# Designing a minibinder against a bacterial Nudix hydrolase domain

An isoleucine stands on a loop of this bacterial Nudix hydrolase domain-containing protein, offering a greasy side chain between a histidine and a tyrosine. The site also includes acidic and basic residues and a nonpolar stretch of proline, methionine and valine. The binder is a helical protein of 90 residues. All structures here are computed, and every verdict on binding comes from a prediction about the interface, not from a measurement.

Target sequence: MTDDQPSKPYRKGVNAIITCKGKFLIIQKHIYQLNEWNFPGGGREDGETLQENLFRELKEELGADRNDFEMVGVSDHKVEYDYPAEMATKVNGGKYRGQSYSQVVLRFIGNKKKLVFDSKEFRAHMWVKASDLSKYLVFPGQYQNYKAVIDHLVPKSNLIK

Starting binder sequence: MTAEDVKKKYEKGYEYWKDRDEDVAEIYSLMVKIVEALMKFAKKPGSKDKKEAHKNFAEVVKLYKKKKDTPGLADDYEEIRRAIHYALGP

Computed backbone of the complex, before any changes:
């Protein structure tokens, strides 16, 4: 007999797939292993729209403002993770099944030199070619999920080298 | 095991180590603060508690580098690292 009632909701959030001149911004948090990387982003706070969530995180994590970006698109594909069973009871008061993050593609049009990365959260950051993403996006299923979003929303003529 | 159970476990770790190794005791003290921040975040998500958790973990990382061989610490370190990862997102 399956236990399907009631299902816990997913915690909503956003990932920011930020491009600039054919490269993608990736970050490494102190909580990651040294070979693990991700796109910046974070969870949604009560009452926030997707854009409010997105730009709050970009301000906090990168020191960037809305006018530093052009929004390219929001993917219809959400990236979802169920929490491991032993974590589900330990985090967020046990109220979430996992996370379901919207994927937003942005073009950075600001000044990279003015970006201020949050050193308490981030160990490192870098701008990488699309062809190198599979080397760094090593969480299970991570690269395949983001490749699908990128292939759909990012013009190939300007990014693939 | 709940977040309150994890907090109690790390409090016991602090009590055990405070008279044995001040750096390990400090790690457990910081880990208690991390669990407290994550518990507050669970009640009302917000940047303040997110930043507190990450700030304290950055300090744990610095101390942990010198104490990796401490019995039981590696498992607790991995537990809190994963708790932050899943509670706060990517």
């Amino acid at each position: 007999m399956t236990d399907d009632q009631p299902s816990k909701p997913y915690r909503k959030g956003v990932n920011a797939i930020i491009t600039c001149k054919g490269k993608f911004l990736i970050i490494q948090k102190h909580i990651y292993q040294l070979n693990e990387w991700n796109f910046p982003g974070g969870g949604r706070e009560d009452g926030e729209t997707l854009q409010e969530n997105l730009f709050r995180e970009l301000k906090e994590e990168l020191g960037a403002d809305r006018n530093d970006f052009e929004m390219v698109g929001v993917s219809d594909h959400k990236v979802e993770y169920d929490y491991p069973a032993e974590m589900a009871t330990k985090v967020n008061g046990g109220k979430y099944r996992g996370q379901s993050y919207s994927q937003v593609v942005l073009r950075f049009i600001g000044n990279k030199k003015k970006l201020v990365f949050d050193s308490k959260e981030f160990r490192a950051h870098m701008w990488v070619k699309a062809s190198d993403l599979s080397k760094y996006l090593v969480f299970p299923g991570q690269y395949q999920n983001y490749k699908a979003v990128i292939d759909h929303l990012v013009p190939k003529s300007n990014l693939i080298k | 095991m709940t977040a309150e159970d994890v907090k109690k476990k790390y409090e016991k770790g602090y009590e055990y180590w405070k008279d044995r190794d001040e750096d390990v005791a400090e790690i457990y003290s910081l880990m208690v603060k991390i669990v407290e921040a994550l518990m507050k975040f669970a009640k009302k998500p917000g940047s303040k508690d997110k930043k507190e958790a990450h700030k304290n973990f950055a300090e744990v990382v610095k101390l942990y580098k010198k104490k990796k061989d401490t019995p039981g610490l590696a498992d607790d370190y991995e537990e809190i690292r994963r708790a932050i990862h899943y509670a706060l997102g990517p």

The binder's fourth helix runs from target I31 to target M87, K90 and V91. Its third helix meets target H30, E57, E60 and E121, and its second reaches target R11 and N92. Each variant is built on the current lead and compared with it, beginning with the starting design.

1. The predicted outcome of P45G for engagement of the target is no change. Binder position 45 lies in a loop and only grazes target E45, whether it is proline or glycine. The neighboring binder G46 gains a backbone hydrogen bond to that glutamate, and binder K50 pairs with target E60, but neither brings a net benefit. Proline stays.

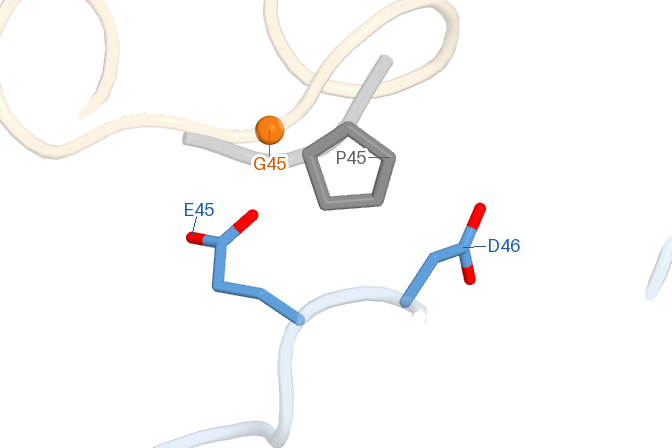
Binder mutation P45G near target E45 and D46, with the old side chain in gray, the new one in orange and target residues in blue. Dashes in these pictures mark polar contacts in a single prediction; the text follows the consensus of the predictions, so the two can differ.

2. I84F likely gives a poorer binder than the current lead. Both isoleucine and phenylalanine at this fourth-helix position rest against target I31. Binder H85 gains contact with target Y32, while binder K50 approaches both target E60 and the like-charged R56. The larger, flat ring may fit against I31 less well than a branched side chain, and it is not kept.

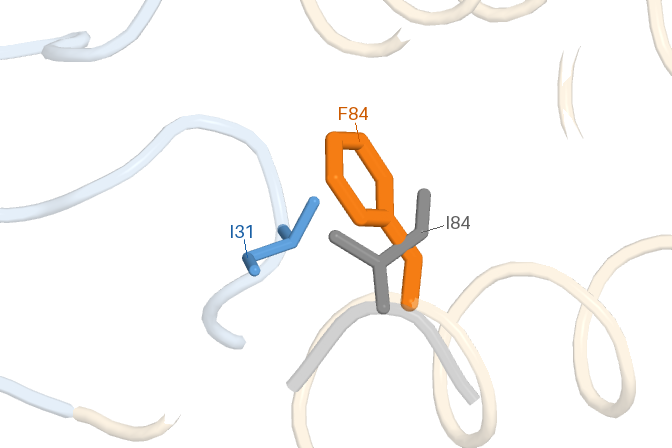
Binder mutation I84F beside target I31.

3. The computed effect of I84H on binding, judged against the current lead, is a reduction. Histidine also reaches target I31, with the same gains elsewhere as phenylalanine, and binder K50 loses its salt bridge to target E61. Since a polar ring and a nonpolar ring both fall short, shape probably matters here. Isoleucine is retained.

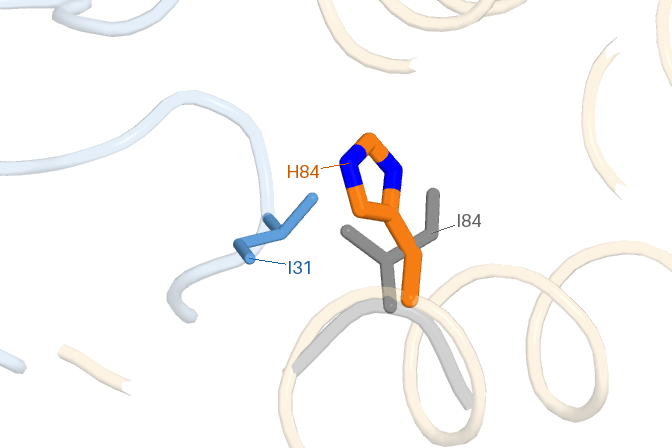
Binder mutation I84H beside target I31.

4. For A42S, the modelled outcome is unchanged engagement. In the binder's second helix, serine keeps alanine's contact with target N92 and its backbone hydrogen bond to target K95. The added hydroxyl appears to fit without finding a new partner, so the current lead stands.

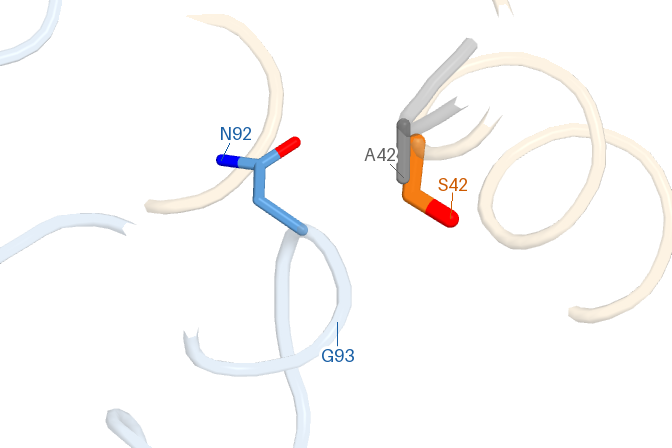
Binder mutation A42S near target N92 and G93.

5. With A87M, the variant is expected to bind less well than the current lead. In the fourth helix, the new methionine still touches target V91, but the backbone hydrogen bond to target R11 disappears. Binder M1 and V6 also leave target K90, though small contacts form elsewhere. The long side chain may be too bulky for this spot, and alanine stays.

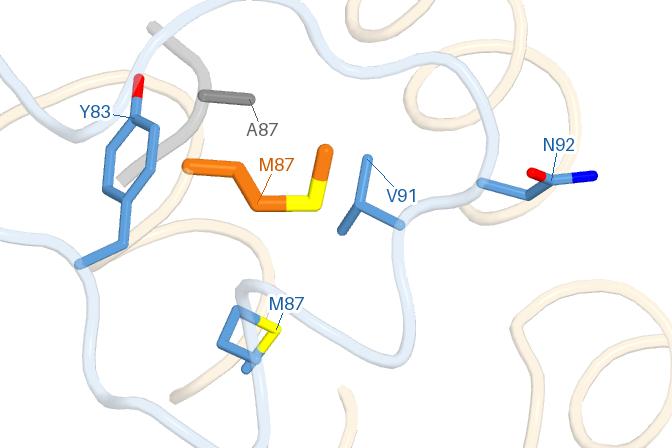
Binder mutation A87M among target Y83, M87, V91 and N92.

6. The predicted effect of F41R on binding is neutral. Phenylalanine in the second helix lies against target R11, and its replacement puts one positive charge close to another. Any repulsion may be offset by new contacts, from binder P45 to target E45 and from binder K50 to target E60, or eased by the solvent. The mutation is not carried forward.

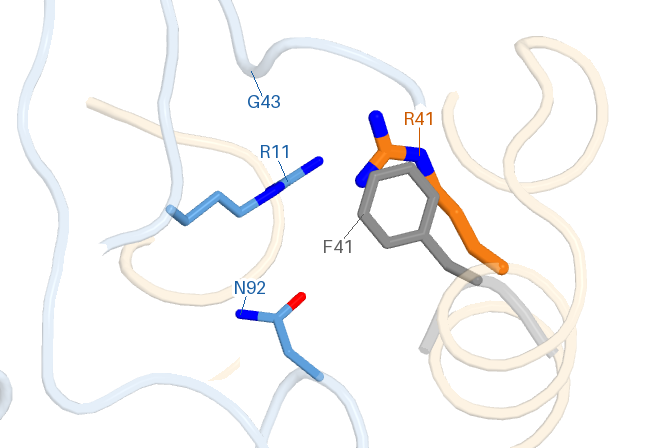
Binder mutation F41R near target R11, G43 and N92.

7. The outcome of A83D for engagement of the target is a predicted improvement. Alanine in the fourth helix only brushes target M87 and V91, whereas aspartate lies against target K90 and forms a salt bridge with it. Binder Y86 also gains contact with target V91, although binder M1 and V6 lose their hold on K90. The likely benefit is a second negative charge, alongside binder E79, for that lysine. This variant becomes the current lead.

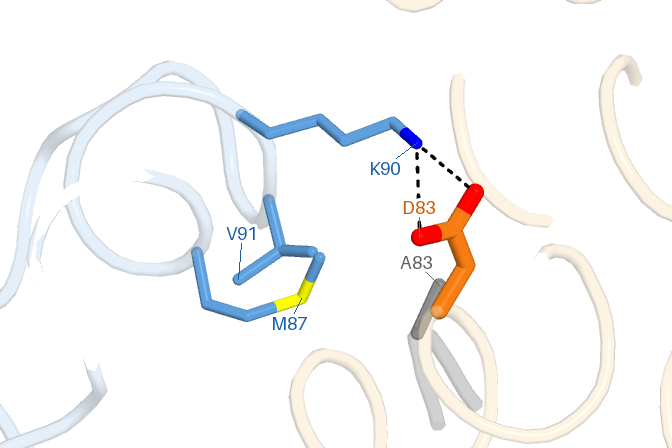
Binder mutation A83D beside target M87, K90 and V91.

8. R82H is likely on par with the current lead in predicted binding. Arginine in the fourth helix forms a salt bridge with target E86; histidine gives this up and makes only glancing contact with target M87. Binder A42 regains its backbone hydrogen bond to target K95. The salt bridge seems dispensable, as exposed ion pairs often are, but the lead is unchanged.

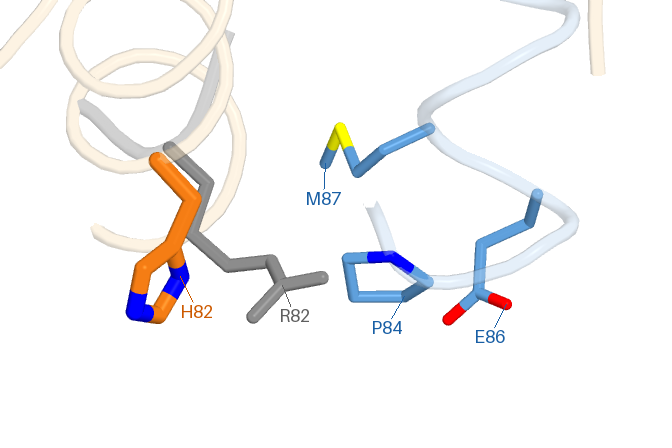
Binder mutation R82H near target P84, E86 and M87.

9. A42Y reduces modelled binding relative to the current lead. Alanine touches target N92, while tyrosine spreads across target K90, V91 and N92. Meanwhile binder A87 loses its backbone hydrogen bond to target R11, and binder K50 its salt bridge to target E60. Given that serine is tolerated, the large ring probably disturbs the seating of nearby helices, so wider local contact need not help. Alanine remains.

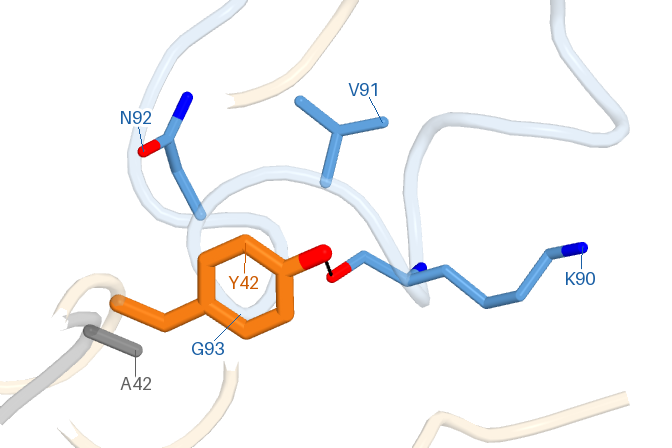
Binder mutation A42Y beside target K90, V91, N92 and G93.

10. The computed outcome of V6L is no change in engagement. This first-helix position now sits at the edge of the interface, and leucine, like valine, scarcely reaches target K90. The backbone hydrogen bond from binder A42 to target K95 returns, with no evident benefit. Valine is kept.

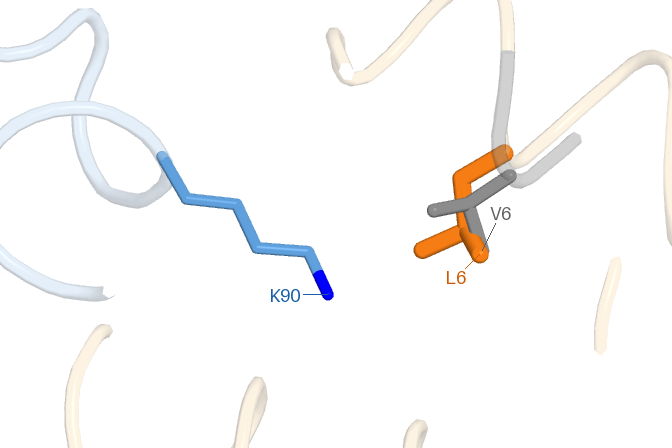
Binder mutation V6L near target K90.

11. Y86R likely makes a far poorer binder than the current lead. The tyrosine in the fourth helix nestles among target Y81, Y83, P84, M87 and V91, with a backbone hydrogen bond to Y83. Arginine keeps P84 and M87, bonds to the backbone of Y81 and pairs with target E86, but loses Y83 and V91. The whole binder shifts, and its third helix gives up bonds to target E57 and E60. A flexible, charged side chain apparently cannot replace a ring in this largely nonpolar patch, so tyrosine stays.

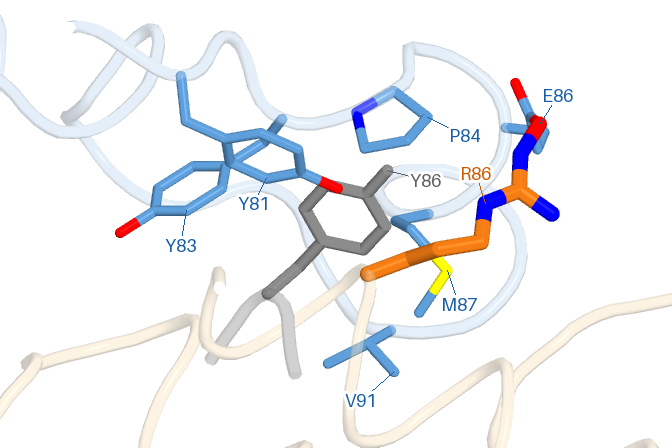
Binder mutation Y86R among target Y81, Y83, P84, E86, M87 and V91.

12. The predicted effect of R82L on binding is an improvement. Leucine abandons the salt bridge to target E86 and only skims target M87. Binder A42 recovers its hydrogen bond to target K95, while binder A87 loses its bond to target R11. The contacts do not explain the gain, since histidine makes much the same trade to no effect. Leucine's stronger preference for a helix may contribute. The current lead now carries R82L+A83D.

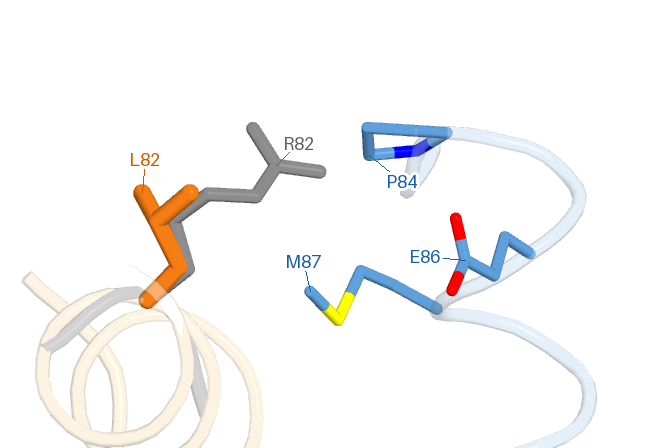
Binder mutation R82L near target P84, E86 and M87.

13. The outcome of A87G is a loss of predicted engagement. Alanine touches target V91 and makes a backbone hydrogen bond to target N92; glycine trades both for a backbone bond to target R11. Next door, binder Y86 loses contact with target Y81 and its hydrogen bond to target Y83. Glycine removes a methyl group and tends to loosen helices. With methionine also unfavorable, alanine appears to be the best-fitting size of the three, and it is retained.

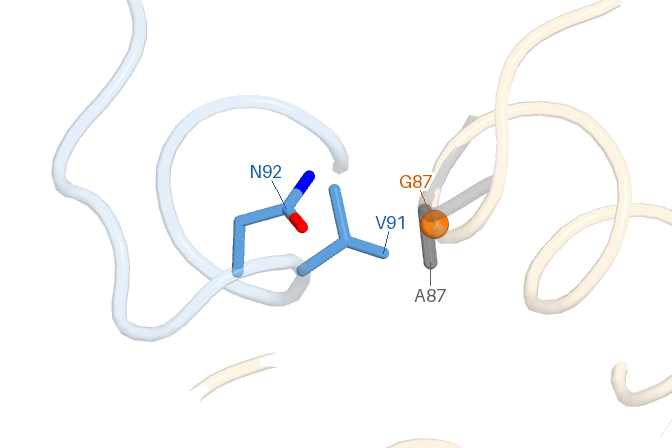
Binder mutation A87G beside target V91 and N92.

14. H54L gives a variant expected to bind far less well than the current lead. Both side chains, in the third helix, lie against target E121, and the variant even gains contacts elsewhere, so the contacts alone do not account for the drop. One plausible reason is that a polar histidine suits a neighboring carboxylate, whereas leucine screens it from water and offers nothing in return. Histidine stays.

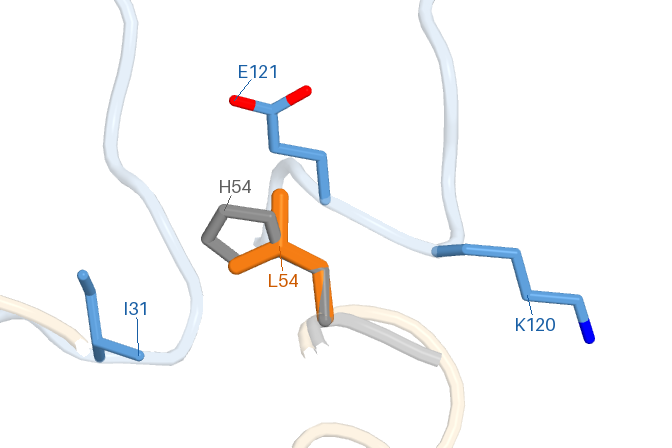
Binder mutation H54L near target I31, K120 and E121.

15. Judged against the current lead, H85F improves computed binding. In the current lead, this fourth-helix histidine touches only target F139. Phenylalanine keeps that contact and adds target I31 and Y32. A nonpolar ring probably suits this cluster of aliphatic and aromatic side chains better than imidazole, which is more costly to remove from water. The mutation joins the current lead.

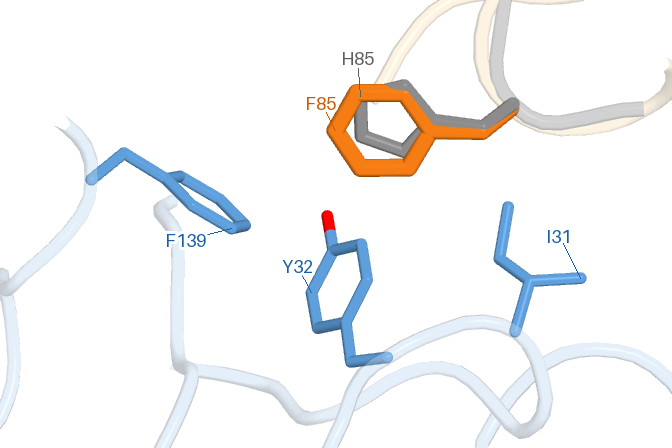
Binder mutation H85F among target I31, Y32 and F139.

16. The modelled outcome of R81E is a large loss of engagement. Arginine in the fourth helix lies along target I31 and donates a hydrogen bond to its backbone. With glutamate, the prediction finds no reliable placement for the binder, so no new contacts can be described. Glutamate is shorter, oppositely charged and unable to donate that bond, and any of these may matter. Arginine is kept.

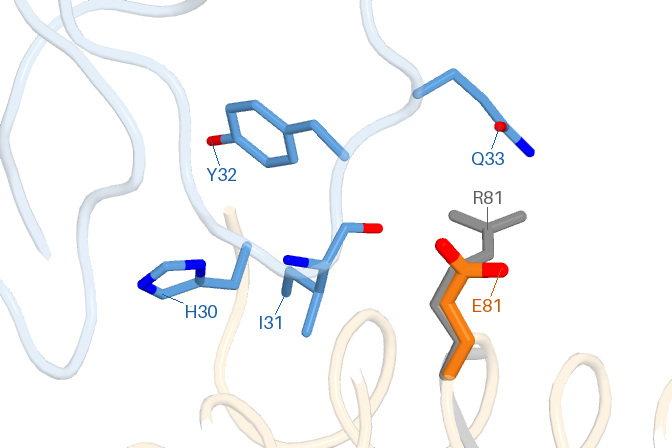
Binder mutation R81E, with the variant laid onto the earlier design's pose, near target H30, I31, Y32 and Q33.

The best design overall is R82L+A83D+H85F, with all three mutations in the fourth helix. It is predicted to bind far better than the starting design, and its interface is modelled with confidence.

Final binder sequence: MTAEDVKKKYEKGYEYWKDRDEDVAEIYSLMVKIVEALMKFAKKPGSKDKKEAHKNFAEVVKLYKKKKDTPGLADDYEEIRLDIFYALGP

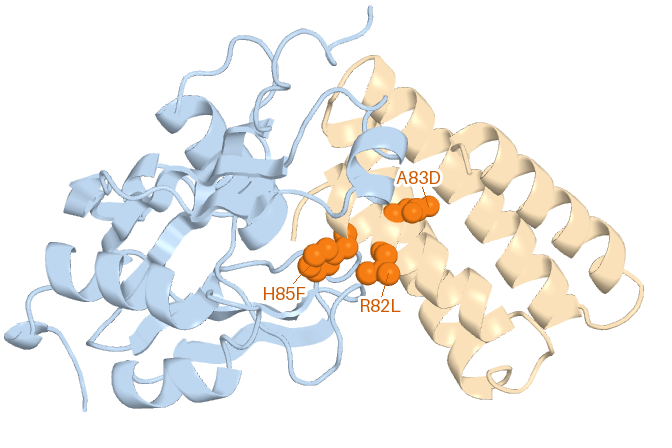
The final complex, with the target in pale blue, the binder in pale orange and the side chains that differ from the start as orange spheres.

For this target, the predictions favor a helix that spans two nonpolar patches. Around target I31, they favor arginine at binder position 81 to bond with the backbone, a branched isoleucine at 84, and phenylalanine at 85 to reach target Y32 and F139 as well. Around target Y83, P84, M87 and V91, they favor tyrosine at binder position 86 and a small alanine at 87. Aspartate at binder position 83 complements target K90, and leucine at 82 is preferred to a salt bridge with target E86. Away from this helix, the predictions favor histidine at binder position 54 beside target E121 and a small residue at 42, while binder positions 6, 41 and 45 tolerate the substitutions tried.

The changes they disfavor in the binder are rings at 84, bulk at 42 or 87, and glycine at 87. The largest predicted losses come from glutamate at 81, arginine at 86 and leucine at 54.